Engineer: The target is TTK protein kinase, in the form of this sequence: MEAEDLSGRELTIDSIMNKVRDIKNKFKNEDLTDELSLNKVSADTTGTVNQIMMLANNPEDWLNFLIKLEKNSVPLNDALLNKLIGRYSQAIEALPPDKYGQNESFAQIQVRFAELKAIQEPDDARDYFQMARANCKKFAFVHISFAQFELSQGNFK

The starting design is a 63-residue minibinder: SYSPAEARAVALIQLKADYADLERAAQALMRSSDPERSARLFAQIRQYLNEIDELEEIRQALS

Modelled complex:
Amino acid sequence: MEAEDLSGRELTIDSIMNKVRDIKNKFKNEDLTDELSLNKVSADTTGTVNQIMMLANNPEDWLNFLIKLEKNSVPLNDALLNKLIGRYSQAIEALPPDKYGQNESFAQIQVRFAELKAIQEPDDARDYFQMARANCKKFAFVHISFAQFELSQGNFK
Amino acid sequence: SYSPAEARAVALIQLKADYADLERAAQALMRSSDPERSARLFAQIRQYLNEIDELEEIRQALS
């Protein structure tokens, strides 16, 4: 073990080899080719998270992924916060507001993105709350979250 | 376009590829005595582990 000084969760040779063994055991007897429908996937499948989520693009799947990702980002640090913000931004870019403005999962994504921006950079967050309100007008929680942000910033109007 | 089941299958294929790359990088790290090569291998392993974690989250999230 030569690598030291790793943050929170330390990556050591031993921890890496344990992870490799656990993953290998997880796949040991799983039929990794039982999905014959994979023959219609002719494109390069070494793509990113964004490419995979775009294959069956919808707000519910994006929200489910983002919620799970956030739960696995505890305790939160600057690097994890940046990653979360990036994935929320990708979801917002993937989901046209004209199509999904009445969708509750889309509204939840919009609000949570603004809230995460408020943690990272409060001076920039107001614009994202206003964008969520403009895109998702029918949802009371969107307007409430903006009001809570303004109160936290000392803005009572 | 793809169904959620087909997207899960693509994620599984990518997961298998990342697992193979992770195992190769881990074995190379065990053999490395060069600090610069070891640092590069740690960085690669961190990237693979992060992508593997996210691919598992995708598989669980897709309905």
């Amino acid at each position: 073990m030569e690598a030291e000084d790793l943050s929170g969760r330390e990556l050591t040779i031993d921890s890496i080899m344990n992870k490799v063994r656990d993953i290998k055991n997880k796949f040991k007897n799983e039929d990794l080719t039982d999905e014959l429908s994979l023959n219609k996937v002719s494109a390069d499948t070494t793509g990113t998270v964004n490419q995979i989520m775009m294959l069956a693009n919808n707000p519910e799947d994006w929200l489910n992924f983002l919620i799970k990702l956030e739960k696995n980002s505890v305790p939160l640090n600057d690097a994890l916060l940046n990653k979360l913000i990036g994935r929320y931004s990708q979801a917002i870019e993937a989901l046209p507001p004209d199509k999904y403005g009445q969708n509750e999962s889309f509204a939840q994504i919009q609000v949570r993105f603004a809230e995460l921006k408020a943690i990272q950079e409060p001076d920039d967050a107001r614009d994202y709350f206003q964008m969520a309100r403009a895109n998702c007008k029918k949802f009371a929680f969107v307007h409430i979250s903006f009001a809570q942000f303004e109160l936290s910033q000392g803005n009572f109007k | 376009s793809y169904s959620p089941a087909e997207a899960r299958a693509v994620a599984l294929i990518q997961l298998k590829a990342d697992y193979a790359d992770l195992e190769r990088a881990a074995q190379a790290l065990m053999r490395s005595s060069d600090p610069e090569r070891s640092a590069r291998l740690f960085a690669q392993i961190r990237q693979y582990l992060n992508e593997i974690d996210e691919l598992e989250e995708i598989r669980q999230a897709l309905s």

Where does it sit?

Analyst: Its two helices cover a mostly helical site, with hydrophobic patches around target Ile16, Ile23 and Phe27 and around target Val49, Met53 and Phe65, bordered by charged residues. Every structure here, like every shift in binding, is a computed estimate rather than a measurement.

Engineer: Each candidate makes swaps in the binder and is compared with the parent sequence, the best so far. What about Tyr2 to Asp with Ala61 to Asp?

Analyst: Tyr2 rests on target Leu55, their backbones hydrogen bonded, and Ala61 meets target Asn64, Phe65 and Lys68. Predicted binding is much weaker, with no reliable pose. Burying carboxylates against hydrophobic side chains is probably costly.

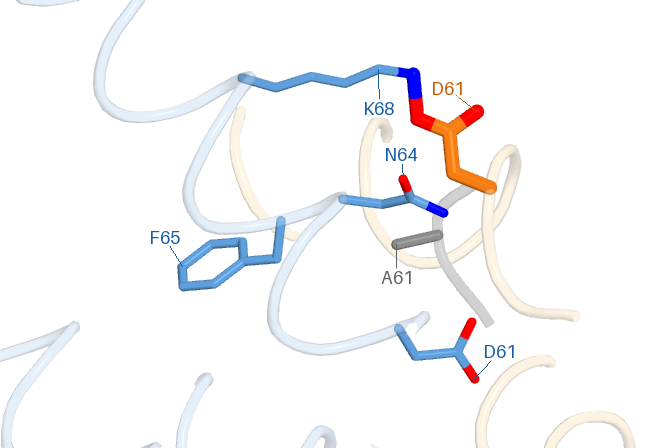
Binder Ala61 to Asp near target Asp61, Asn64, Phe65 and Lys68, with the old side chain gray, the new orange and target residues blue. Throughout, dashed lines are the polar contacts of just the one model drawn; a bond that most other predictions lack is treated as absent in the text.

Engineer: Leu15 to Gln with Leu62 to Phe?

Analyst: Leu15 touches target Phe27, and Leu62 touches target Met53 and Asp61. The candidate is predicted to bind more weakly. Its placement is uncertain, so contacts cannot explain why.

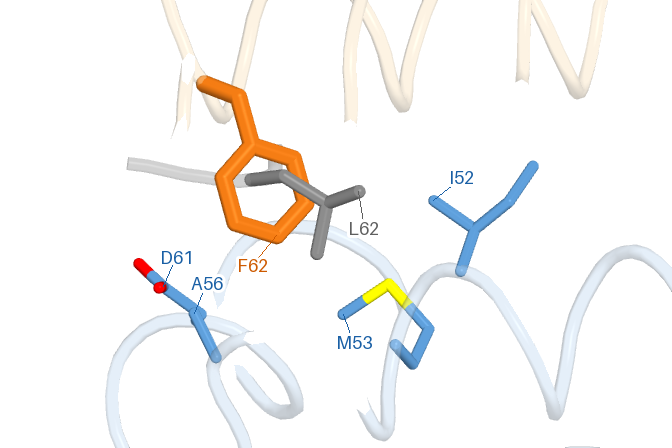
Binder Leu62 to Phe beside target Ile52, Met53, Ala56 and Asp61.

Engineer: Ala7 to Ile with Leu62 to Phe?

Analyst: Ala7 only grazes target Ile52, Leu55 and Ala56, while Leu62 meets target Met53 and Asp61. Predicted binding is stronger, making this the parent sequence. Ile7 reaches target Leu55 and Ala56, and Phe62 adds target Ala56, although binder Ser63 stops hydrogen bonding to target Asp61. The larger side chains plausibly fill spare room, but neither earns the credit alone.

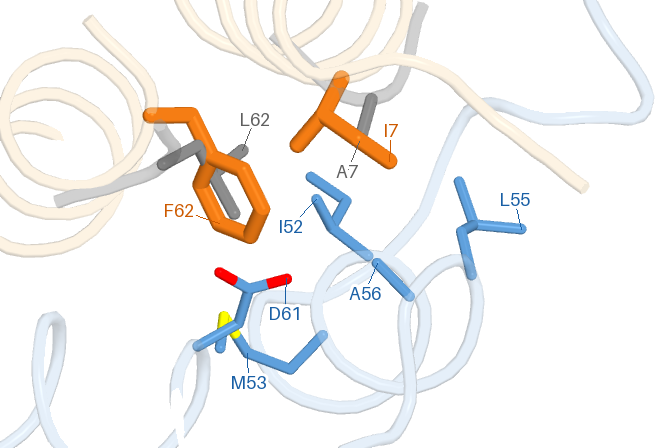
Binder Leu62 to Phe and Ala7 to Ile around target Met53, Leu55, Ala56 and Asp61.

Engineer: How about Ile13 to Glu with Phe62 to Asp?

Analyst: Binder Ile13 lies against target Val41 and Thr46, and Phe62 against target Met53, Ala56 and Asp61. Modelled binding is far weaker, and no dependable pose emerges. Both swaps remove hydrophobic surface, and Asp62 may repel target Asp61.

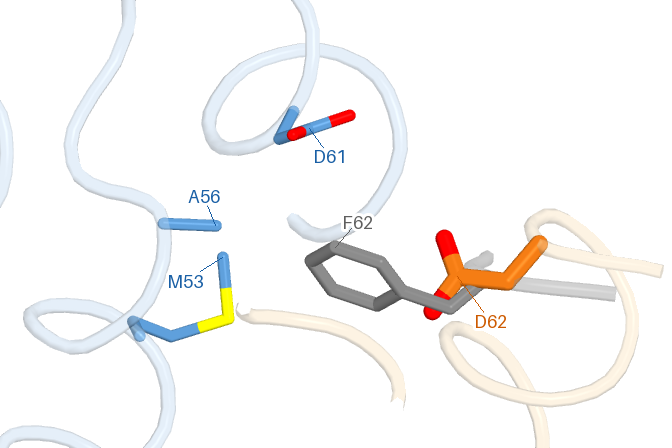
Binder Phe62 to Asp, laid onto the parent's pose, near target Met53, Ala56 and Asp61.

Engineer: Tyr19 to Leu with Phe62 to Met?

Analyst: Tyr19 spans target Ile23, Lys24 and Phe27, and Phe62 covers target Met53, Ala56 and Asp61. The prediction is weaker binding. Leu19 misses target Phe27 and Met62 misses target Ala56, which suggests less complete packing on both patches.

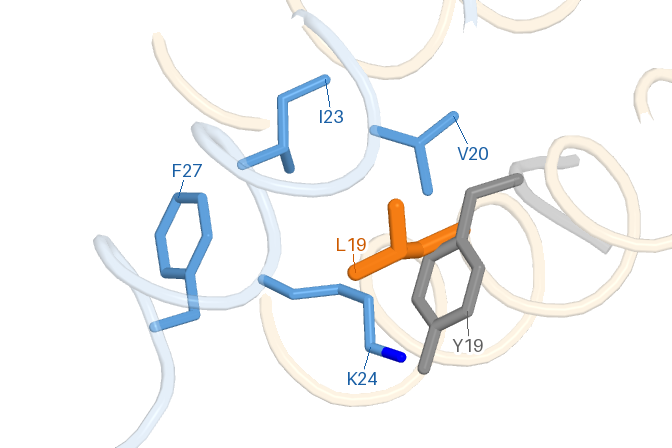
Binder Tyr19 to Leu beside target Val20, Ile23, Lys24 and Phe27.

Engineer: Asp21 to Arg with Met30 to Glu?

Analyst: Asp21 has no lasting target contact, while Met30 sits on target Ile13 and Met17. Computed binding is much weaker. Arg21 also finds no partner, and Glu30 loses target Met17. A charge on that hydrophobic edge is a plausible cause, though the swaps are not separated.

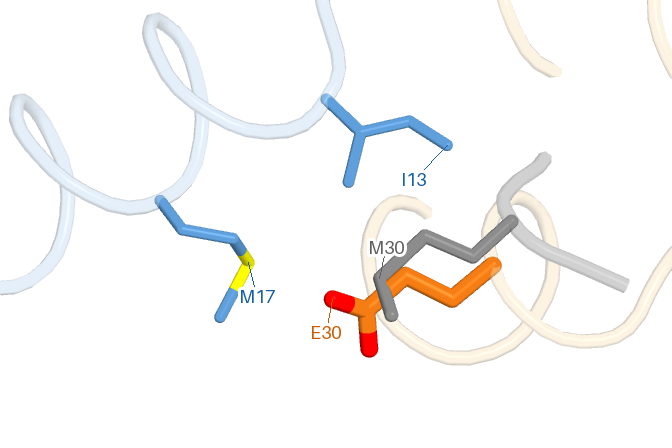
Binder Met30 to Glu near target Ile13 and Met17.

Engineer: What follows from Ile13 to Pro with Arg59 to Ser?

Analyst: Binder Ile13 contacts target Val41 and Thr46, and Arg59 forms a salt bridge with target Glu30. Binding is expected to be far weaker, and the pose is unresolved. Proline may distort the first helix, and serine cannot supply arginine's charge.

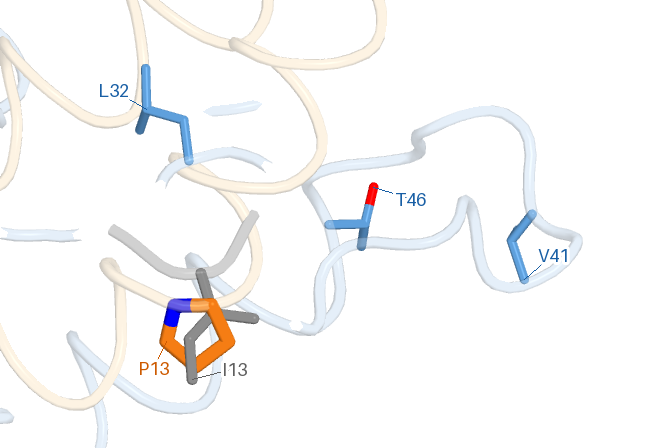
Binder Ile13 to Pro near target Leu32, Val41 and Thr46.

Engineer: Ala5 to Trp with Asn50 to Met?

Analyst: Ala5 makes no consistent contact, whereas Asn50 touches target Leu6 and hydrogen bonds to target Lys83. Predicted binding weakens sharply, leaving no trustworthy placement. Losing the polar amide could matter, as could the tryptophan's bulk.

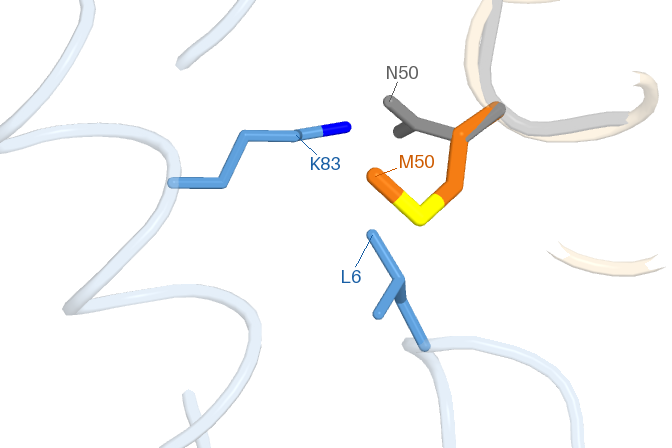
Binder Asn50 to Met, laid onto the parent's pose, beside target Leu6 and Lys83.

Engineer: Leu12 to Met with Phe62 to His?

Analyst: Leu12 nestles against target Phe27 and Leu32, and Phe62 against target Met53, Ala56 and Asp61. This pair gives much weaker modelled binding, without a settled pose. Histidine may be too polar for that patch, though Met12 could contribute.

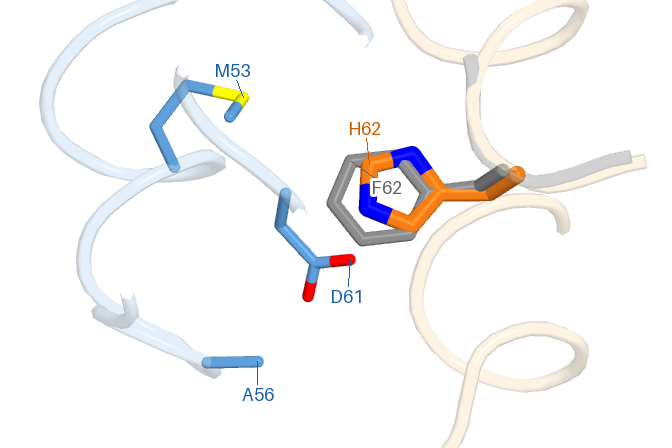
Binder Phe62 to His beside target Met53, Ala56 and Asp61.

Engineer: And Gln14 to Asn with Asn50 to Lys?

Analyst: Gln14 hydrogen bonds to the backbone of target Gly47, and Asn50 meets target Leu6 and Lys83. Far weaker binding is predicted, with the binder's position unclear. Asn14 may be too short to reach, and Lys50 would bring like charge toward target Lys83.

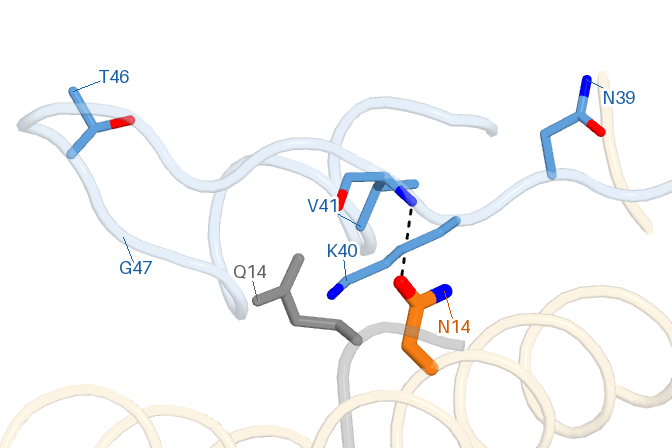
Binder Gln14 to Asn near target Lys40, Val41, Thr46 and Gly47.

Engineer: Ile13 to Val with Asn50 to Gln?

Analyst: Binder Ile13 touches target Val41 and Thr46, and Asn50 engages target Leu6 and Lys83. Computed binding comes out much weaker. Neither replacement holds a steady contact. The chemistry hardly changes, so side-chain length seems to matter at one or both positions.

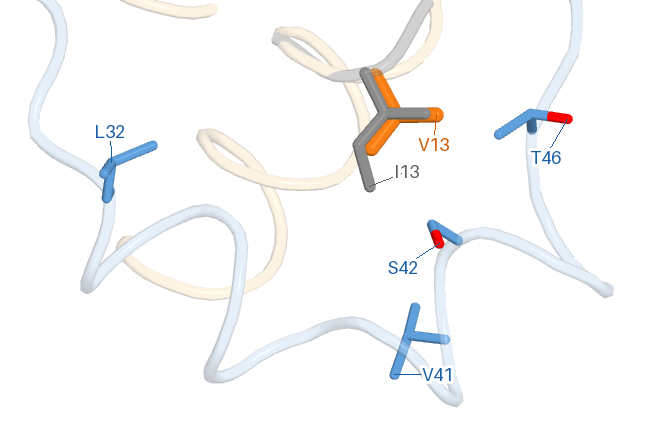
Binder Ile13 to Val near target Leu32, Val41, Ser42 and Thr46.

Engineer: Tyr19 to Met with Glu57 to Ile?

Analyst: Tyr19 covers target Ile23, Lys24 and Phe27. Glu57 lies on target Phe65, Leu69 and Asn72, hydrogen bonding to the last. Predicted binding is much stronger, and this becomes the parent sequence. Met19 keeps target Ile23 and Lys24, while Ile57 packs against target Phe65, Lys68, Leu69 and Asn72. That largely nonpolar surface probably suits isoleucine better than a carboxylate, but Met19 may share the credit.

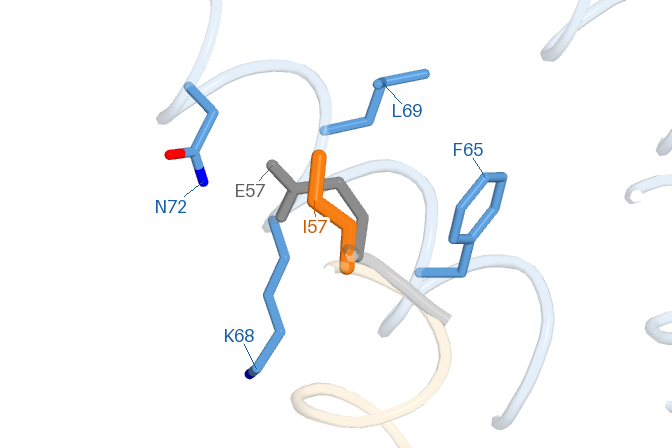
Binder Glu57 to Ile among target Phe65, Lys68, Leu69 and Asn72.

Engineer: What about Met19 back to Tyr with Glu54 to Pro?

Analyst: Met19 touches target Ile23 and Lys24. Glu54 rests on target Val49 and Leu69 and pairs with target Arg87. Modelled binding turns far weaker. Tyr19 meets target Ile23 and Phe27, and Pro54 meets target Val49 and Phe65 without the salt bridge. That loss and strain in the second helix are likely contributors.

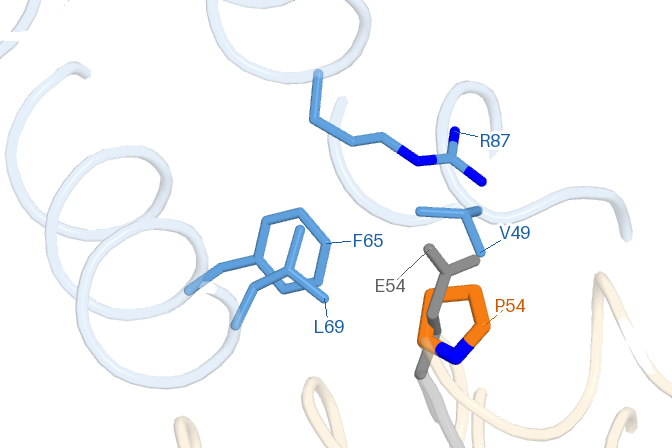
Binder Glu54 to Pro near target Val49, Phe65, Leu69 and Arg87.

Engineer: Leu15 to Gln with Gln60 to Tyr?

Analyst: Leu15 contacts target Phe27, and Gln60 just brushes target Lys68 and Asn72. Binding is predicted to be stronger, so both swaps enter the parent sequence. Gln15 retains target Phe27, Tyr60 lies against target Lys68, and binder Arg46 gains a hydrogen bond to the backbone of target Glu4. An aromatic ring along lysine's carbon chain may help. Gln15 also appears in an earlier, lower-ranked candidate, so its own effect is unclear.

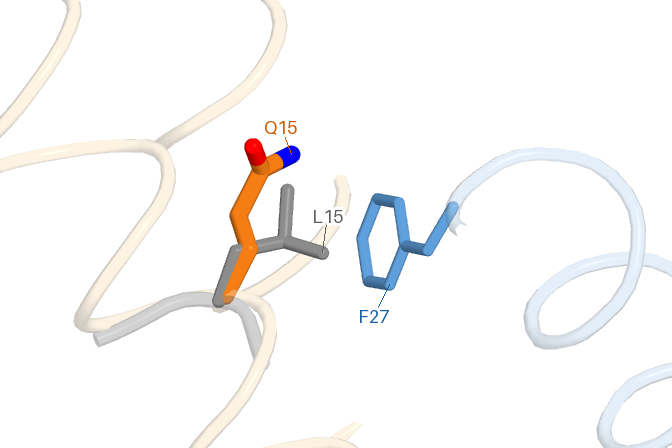
Binder Leu15 to Gln beside target Phe27.

Engineer: Asn50 to Val with Ala61 to Tyr?

Analyst: Asn50 meets target Leu6 and Lys83. Ala61 fits against target Asn64 and Phe65, its backbone hydrogen bonding to the former. Expected binding is much weaker. Val50 keeps only target Leu6, Tyr61 keeps only target Asn64, and neither hydrogen bonds. Valine lacks a polar group, and tyrosine may be too large for alanine's space.

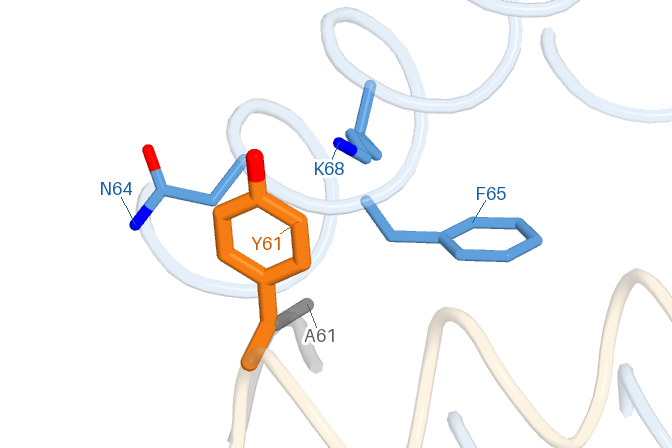
Binder Ala61 to Tyr near target Asn64, Phe65 and Lys68.

Engineer: How about Arg8 to Tyr with Arg59 to Tyr?

Analyst: Arg8 has no regular partner, while Arg59 pairs with target Glu30 despite the like charge of nearby target Lys26. The prediction is far weaker binding, with no convincing pose. Losing that salt bridge may be part of the reason.

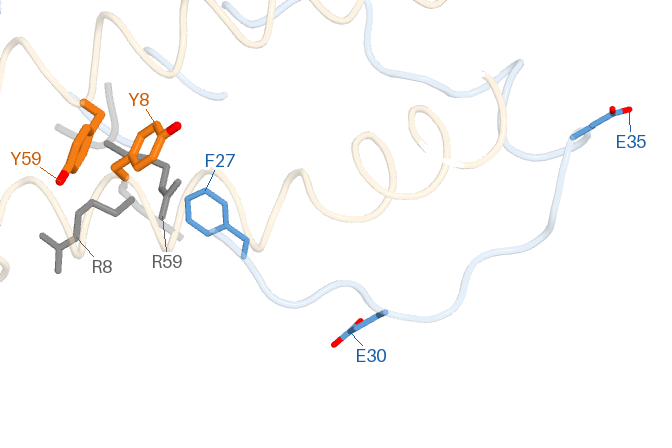
Binder Arg59 to Tyr and Arg8 to Tyr with target Phe27, Glu30 and Glu35.

Engineer: Val10 to Glu with Arg46 to Tyr?

Analyst: Val10 sits among target Val41, Ile52 and Leu55. Arg46 hydrogen bonds to the backbone of target Glu2 and Glu4 and touches target Asp5 and Leu11. Computed binding is much weaker, and the placement is unreliable. Glu10 would probably bury a charge, and tyrosine seems a poor substitute for arginine beside an acidic loop.

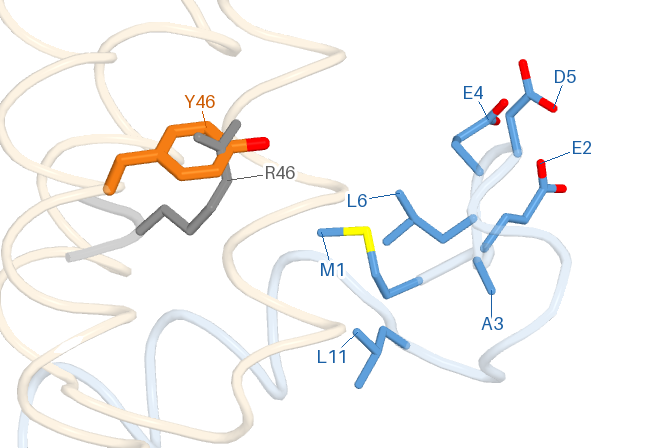
Binder Arg46 to Tyr near target Glu2, Glu4, Asp5 and Leu11.

Engineer: Which candidate ranks highest overall?

Analyst: The one carrying Ala7 to Ile, Leu15 to Gln, Tyr19 to Met, Glu57 to Ile, Gln60 to Tyr and Leu62 to Phe. Its interface is confidently modelled, and its predicted binding is much stronger than the starting design's.

Its sequence is: SYSPAEIRAVALIQQKADMADLERAAQALMRSSDPERSARLFAQIRQYLNEIDELEIIRYAFS

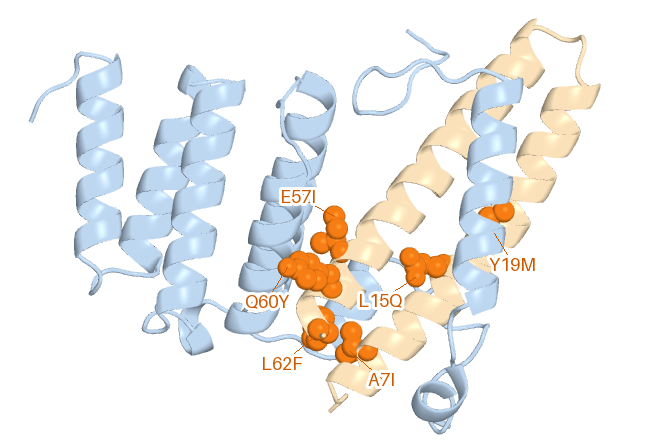
The final complex, with the target pale blue, the binder pale orange and side chains that differ from the start as orange spheres.

Engineer: What does this target want from a binder?

Analyst: The swaps come in pairs, so lessons about single positions are inferences. The predictions favor hydrophobic side chains at binder positions 7, 10, 57, 58 and 62, covering the patch around target Ile52, Met53, Leu55 and Phe65. Nearby, they favor an aromatic at binder position 60 and a small residue at 61. On the other patch, binder Leu12, Met19, Met30 and Phe42 supply nonpolar packing along the target helix that runs from Ile13 to Phe27.

Around the edges, they favor polar partners of the right reach: binder Gln14 for the backbone of target Gly47, binder Arg46 for the acidic loop, binder Asn50 and Glu54 for target Lys83 and Arg87, and binder Arg59 for target Glu30. They also favor keeping binder Ile13. They disfavor prolines within the helices, new carboxylates against hydrophobic surfaces, polar residues at binder position 62, and replacing binder Asn50, even with glutamine.